Client: Which surface of the target does the binder cover?

Consultant: A helical face of the protein archease from Thermoprotei, where aromatic side chains lie beside glutamates, along with a neighbouring strand that presents a lysine.

Client: The target sequence is: MKVKYRFLDHPADAFIEAYGDSLEELLENSALAMFDVMVDVSKVEPKVEREVEAKGFDLENLLYNWLEEWLFYYYSESLVFSRFKVEQIVKRNEEYTVKAKGWGEFFNPEKHEPEVEVKAATYCQMFIGKVNDKWIARFILDI

The starting design, a 73-residue minibinder, is: SAREELAELKARFVELKETSNAEELKEFAEEYVDAHGITPREISEAIEEYGRSDDFPGLAFAYILKRVLRERQ

Modelled complex:
């Protein structure tokens, strides 16, 4: 069983290190980690489907925009997600485009065991890259 | 000022959110962007300010505006 992500020590914000065997899996685990900051994702049923399209001019910009796509649904529709599937990643003229689906349900504080809210993704200490055939991302979320 | 104007429109948005569906909220945001010429920088600054003050309704407003502005590109 492989580890999907870990929370690193930070005095004020959530600092995440996420992993994947592919860029697709890394993005899925990064989004999952973000919601696990806010709720117990094991209590979130994958009932409601949403789609995203995220673009980036490099991998860091892509990761930032990817997290923001899901955070939009949290704030605009009160949705929390527990399952993700990246269906396609293309790079064209130096621009990445990711198309994906996510599944979750409307936030229910009596069910989902809320922790803290993520206010924004940041570029602080961000890293994303492939190391020895394993994808790794590190990022700080403003809480 | 532009900052004061944004705060007033945010208050109206929050009231609408309590009685409106997502499509109506998006339509309100589109009319605001068209009428007031809000910029990506102003939205980013609003997200930072609302985050510092734990203004979660303000964050919802700012994220919806950001999506609307992006769709117009």
């Amino acid at each position: 069983m492989k580890v999907k992500y870990r929370f690193l020590d930070h005095p004020a914000d959530a600092f995440i290190e996420a992993y994947g065997d592919s860029l697709e899996e890394l993005l899925e685990n990064s989004a999952l980690a973000m919601f696990d900051v806010m709720v117990d994702v094991s209590k979130v049923e994958p009932k409601v489907e949403r789609e995203v399209e995220a673009k980036g001019f490099d991998l860091e910009n892509l990761l930032y925009n990817w997290l923001e796509e899901w955070l939009f649904y949290y704030y605009s529709e009160s949705l929390v997600f527990s399952r993700f599937k990246v269906e396609q990643i293309v790079k064209r003229n130096e621009e990445y485009t990711v198309k994906a689906k996510g599944w979750g349900e409307f936030f229910n504080p009596e069910k989902h065991e809320p922790e803290v809210e993520v206010k924004a993704a940041t570029y602080c200490q961000m890293f994303i890259g492939k190391v020895n055939d394993k994808w790794i991302a590190r990022f700080i979320l403003d809480i | 000022s532009a900052r004061e104007e944004l705060a007033e429109l945010k208050a109206r948005f929050v009231e609408l959110k309590e009685t409106s569906n997502a499509e109506e909220l998006k339509e309100f945001a589109e009319e605001y962007v068209d009428a007031h010429g809000i910029t990506p920088r102003e939205i980013s600054e609003a997200i930072e300010e609302y985050g510092r003050s734990d203004d979660f309704p303000g964050l919802a407003f700012a994220y919806i505006l950001k999506r609307v502005l992006r769709e117009r590109q």

How do they meet?

Consultant: Mostly through binder helix 4. Its Phe56, Leu59, Ala60 and Tyr63 surround target Tyr75, while its Lys66, Arg67 and Arg70 form salt bridges with target Glu68 or Glu69. Binder Asp54, in a loop, pairs with target Lys119. All structures and binding effects here are computed predictions, not measurements.

Client: Each trial starts from the running best. What does K10H do in helix 1?

Consultant: The predicted effect is neutral. Neither lysine nor histidine keeps a contact with the target, and the starting design remains the running best.

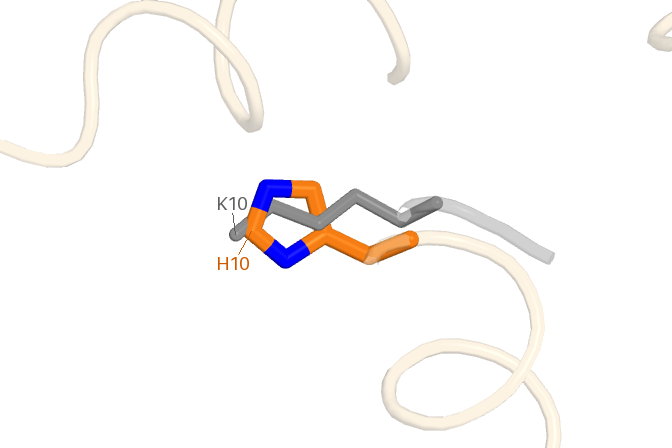
K10H has no target residue near enough to draw; close-ups show the old side chain in gray, the new in orange and any target residues in blue. Dashes in these pictures mark polar contacts in a single prediction; some don't hold up in repeat predictions, and the text doesn't count them.

Client: And R3H, in the same helix?

Consultant: Expected binding is about the same. Neither side chain engages the target, and Arg3 stays.

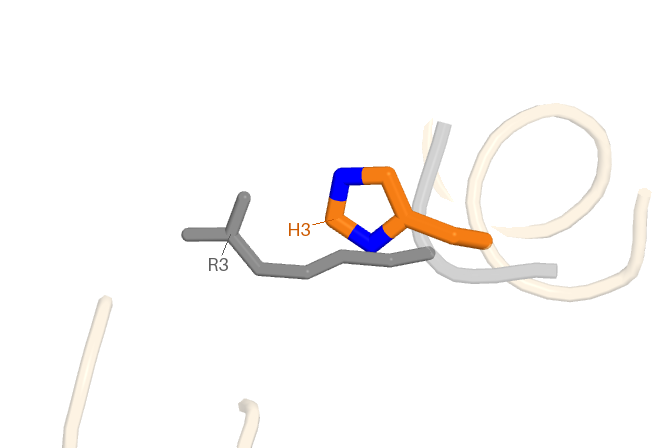
R3H, with no target residue close enough to show.

Client: What about K66H in helix 4?

Consultant: The predicted effect is strongly negative, so Lys66 stays. The mutant cannot be placed reliably on the target. Histidine is shorter and mostly uncharged, so it probably cannot replace the salt bridge to target Glu68.

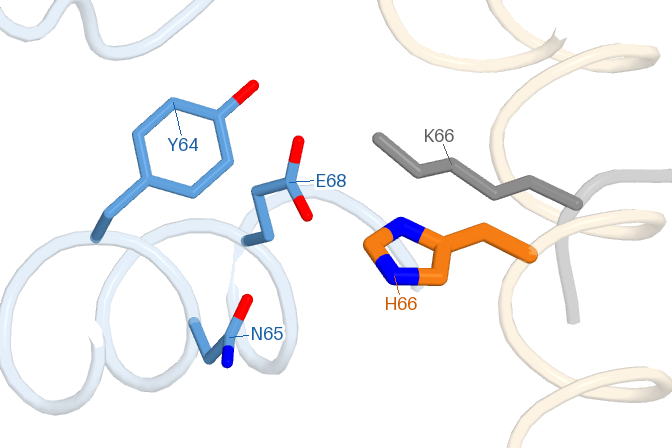
K66H with target Tyr64, Asn65 and Glu68.

Client: How does A60W fare, also in helix 4?

Consultant: It is expected to be a much weaker binder and is dropped. Binder Ala60 rests against target Tyr75, where tryptophan may simply not fit, though there is no dependable mutant complex to confirm that.

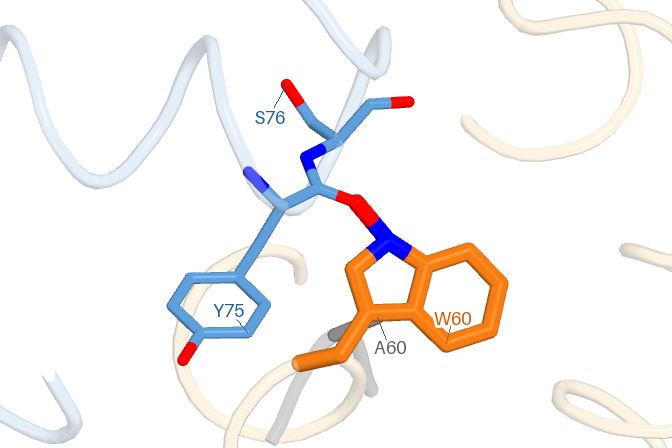
A60W with target Tyr75 and Ser76.

Client: And A60K together with R67Q?

Consultant: The predicted effect is strongly negative, with no clear binding arrangement, and neither is kept. Lysine may crowd target Tyr75, while glutamine lacks the charge with which binder Arg67, lying against target Phe72, pairs with target Glu69. Either mutation could be responsible.

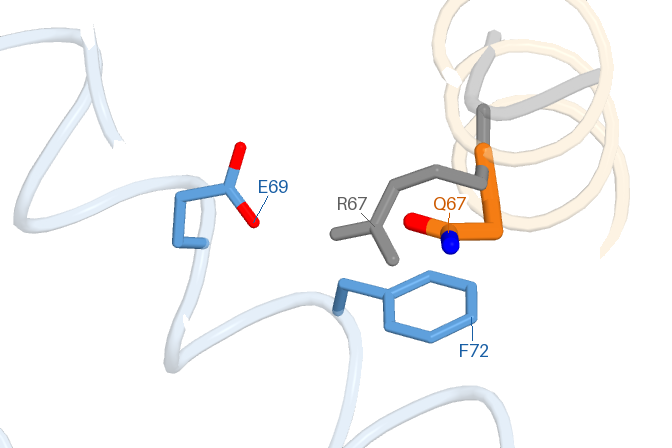
R67Q with target Glu69 and Phe72.

Client: What does K17E do in helix 1?

Consultant: Predicted binding hardly changes, and Lys17 stays. Neither residue holds a steady contact in this design, which may be why reversing the charge is tolerated.

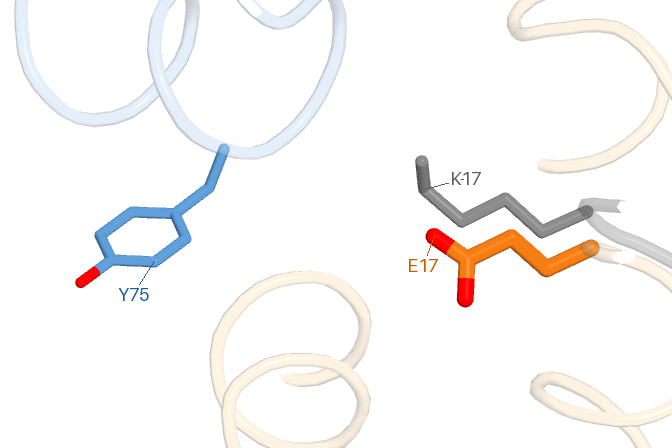
K17E with target Tyr75.

Client: What about L59V in helix 4?

Consultant: This is expected to be a much stronger binder, and it becomes the running best. Valine touches target Tyr75 and Lys119 as leucine does, but contacts shift elsewhere. Binder Lys17 gains a hydrogen bond to the backbone of target Tyr75, and binder Ala22 settles against target Phe72 and Glu77. Binder Gly51 and Phe56 let go of target Lys119, as binder Ile64 does of target Ser76. The shorter side chain may let the binder reseat, bringing helices 1 and 2 into play.

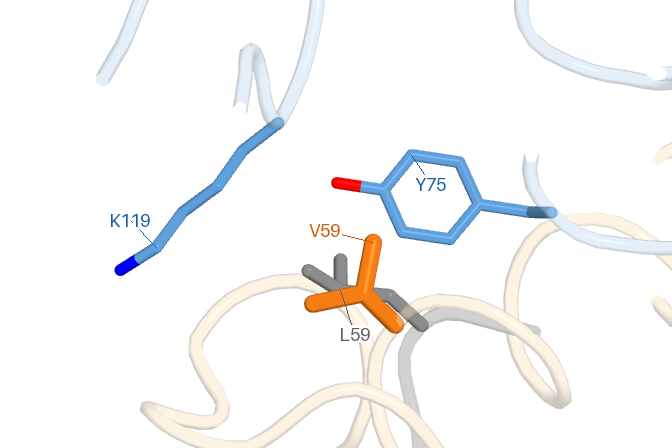
L59V with target Tyr75 and Lys119.

Client: And K26V in helix 2 with G58S in helix 4?

Consultant: The predicted effect is positive, and both join the running best. Binder Val26 makes a hydrophobic contact with target Phe72 that the lysine lacks, while position 58 stays out of contact. Valine is the likelier cause, but the trial does not separate them.

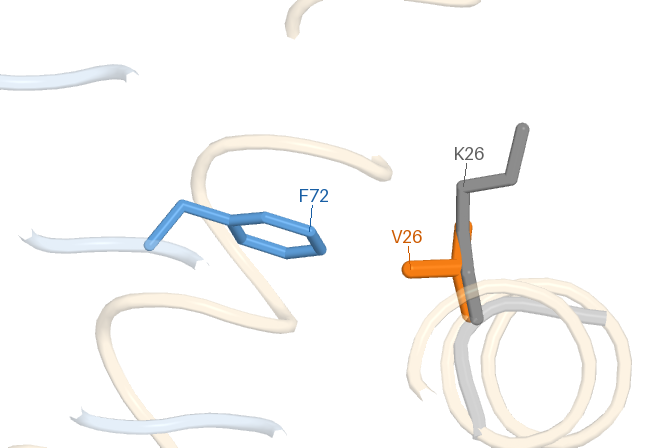
K26V with target Phe72.

Client: How about L6F in helix 1?

Consultant: The predicted effect is neutral, so Leu6 stays. The ring finds no lasting contact with the target, and neither does leucine.

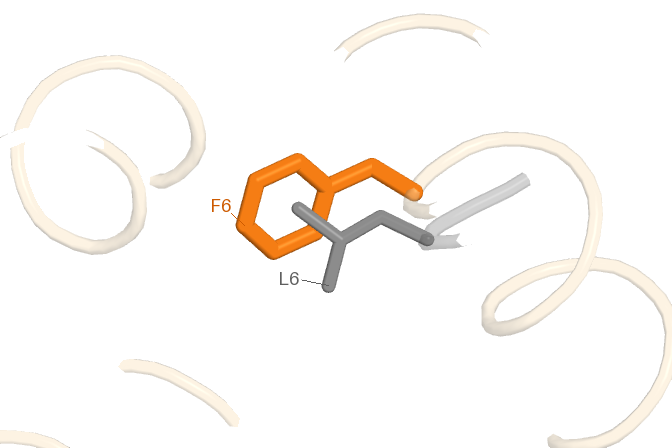
L6F, with no target residue near enough to draw.

Client: What happens with F56Q and V59L in helix 4?

Consultant: Expected binding is about level, and the running best stands. Binder Phe56 now lies against target Tyr74 and Tyr75; glutamine keeps the latter and hydrogen-bonds to target Glu117. Leucine reaches target Lys119 as well as Tyr75, valine's only partner in this design, but a backbone hydrogen bond between binder Ser53 and target Lys119 disappears. Gains and losses may cancel, so valine's earlier advantage could depend on its neighbours.

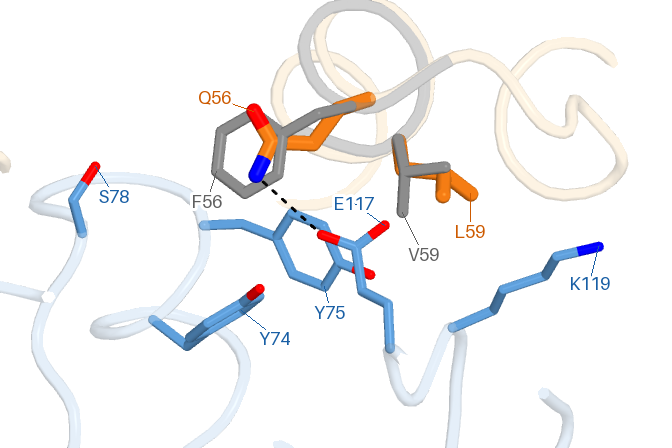
F56Q and V59L with target Tyr74, Tyr75, Glu117 and Lys119.

Client: And Y63F with R67E, further along that helix?

Consultant: The predicted effect is strongly negative, and both are discarded. Phenylalanine still nestles among target Glu68, Leu71, Phe72 and Tyr75, but without the hydroxyl it loses the hydrogen bonds to target Glu68 and the Lys119 backbone. Binder Glu67 only grazes target Phe72 and replaces the salt bridge to target Glu69 with a like charge. Both changes plausibly hurt, in unknown shares.

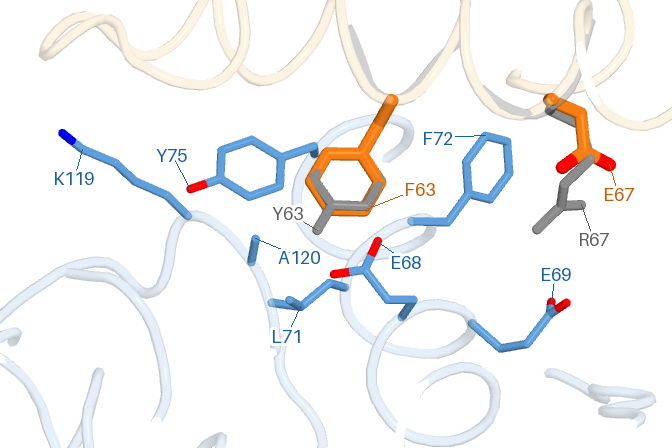
Y63F and R67E with target Glu68, Glu69, Phe72, Tyr75 and Lys119.

Client: What does K10H do on the present running best?

Consultant: Again the predicted effect is neutral. This helix 1 position still has no stable partner on the target, and Lys10 stays.

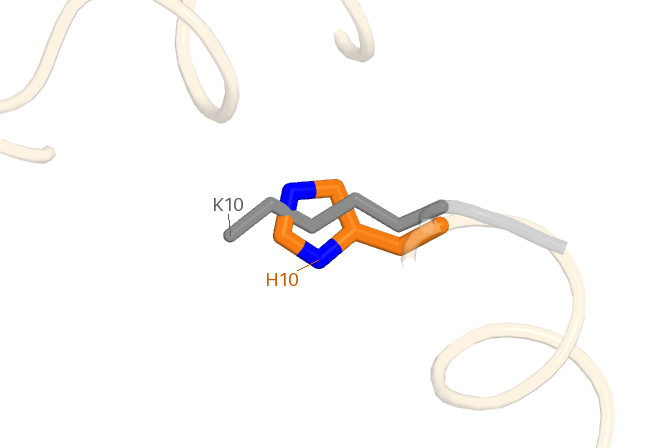
K10H, with no target residue within drawing range.

Client: What about S53P in the loop, with F56M?

Consultant: That is expected to be a weaker binder, so neither carries forward. Proline only brushes target Lys119, losing serine's backbone hydrogen bond, perhaps because it constrains the loop. Methionine keeps target Tyr75 but trades Tyr74 for Glu117 and Lys119. The cost cannot be assigned to either alone.

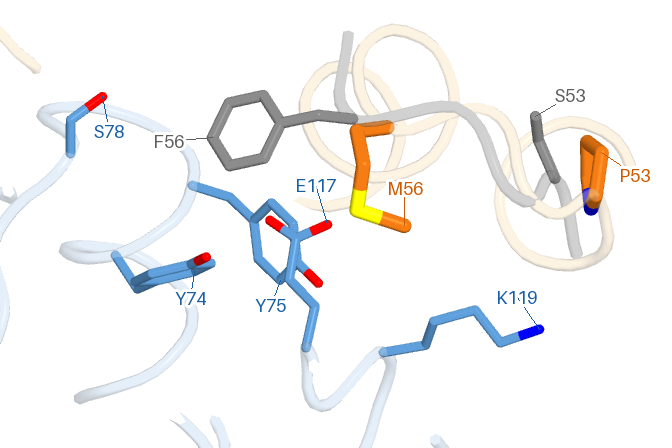
S53P and F56M with target Tyr74, Tyr75, Glu117 and Lys119.

Client: And K17D in helix 1 with D54E in the loop?

Consultant: Predicted binding is much weaker, and the running best is unchanged. Aspartate cannot donate binder Lys17's hydrogen bond to the target Tyr75 backbone, and the longer glutamate might misalign the salt bridge to target Lys119. Both ideas are tentative, since the mutant's placement is uncertain.

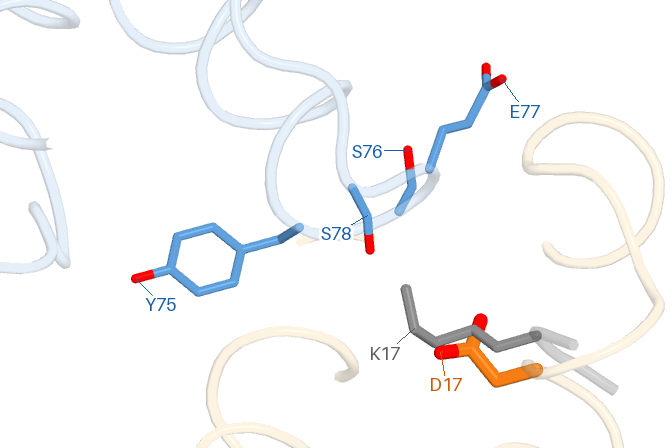
K17D with target Tyr75, Ser76, Glu77 and Ser78.

Client: How does V59A fare in helix 4?

Consultant: The predicted effect is negative, so Val59 stays. Alanine still touches target Tyr75, but binder Ser53 loses its backbone hydrogen bond to target Lys119. Valine's intermediate size may seat the nearby loop best.

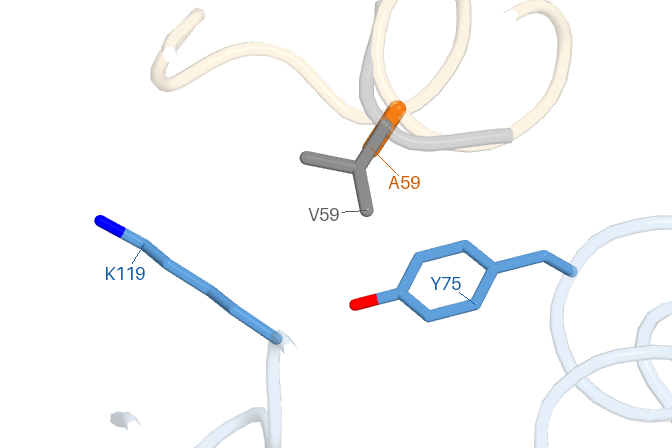
V59A with target Tyr75 and Lys119.

Client: And K17V in helix 1?

Consultant: Expected binding is about the same, and Lys17 stays. Valine gives up the hydrogen bond to the target Tyr75 backbone and scarcely reaches target Ser76. That bond therefore seems dispensable, and its loss alone is unlikely to explain the result for K17D with D54E.

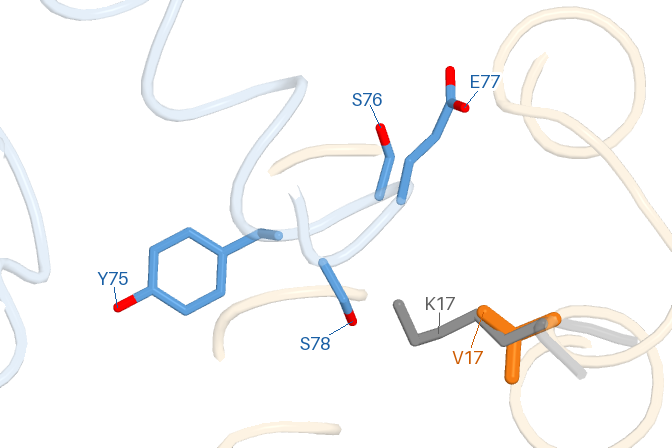
K17V with target Tyr75, Ser76, Glu77 and Ser78.

Client: Which design is best overall?

Consultant: The one carrying L59V, K26V and G58S, expected to be a much stronger binder than the start, with a confidently modelled interface: SAREELAELKARFVELKETSNAEELVEFAEEYVDAHGITPREISEAIEEYGRSDDFPSVAFAYILKRVLRERQ

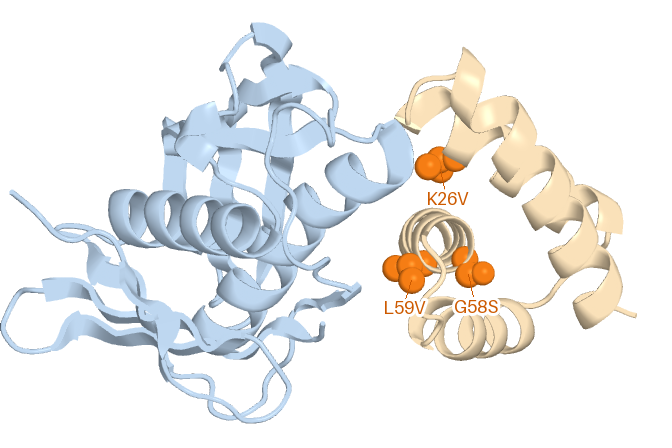
The final complex, with the target pale blue, the binder pale orange and the side chains changed by K26V, G58S and L59V as orange spheres.

Client: So what does this target want from a binder?

Consultant: The predictions favor compact hydrophobic side chains against its aromatic rings: binder Val59 and Ala60 on target Tyr75, and probably binder Ala22 and Val26 on target Phe72. They favor binder Tyr63 at the centre, offering both a ring and a hydroxyl. Around it they favor complementary charges, with binder Lys66, Arg67 and Arg70 facing target Glu68 and Glu69, and the loop bearing binder Ser53 and Asp54 holding target Lys119.

They argue against tryptophan at binder position 60, alanine at 59 and histidine at 66. Paired mutations suggest, less firmly, avoiding proline at 53, loss of the hydroxyl at 63 or the positive charge at 67, and K17D combined with D54E.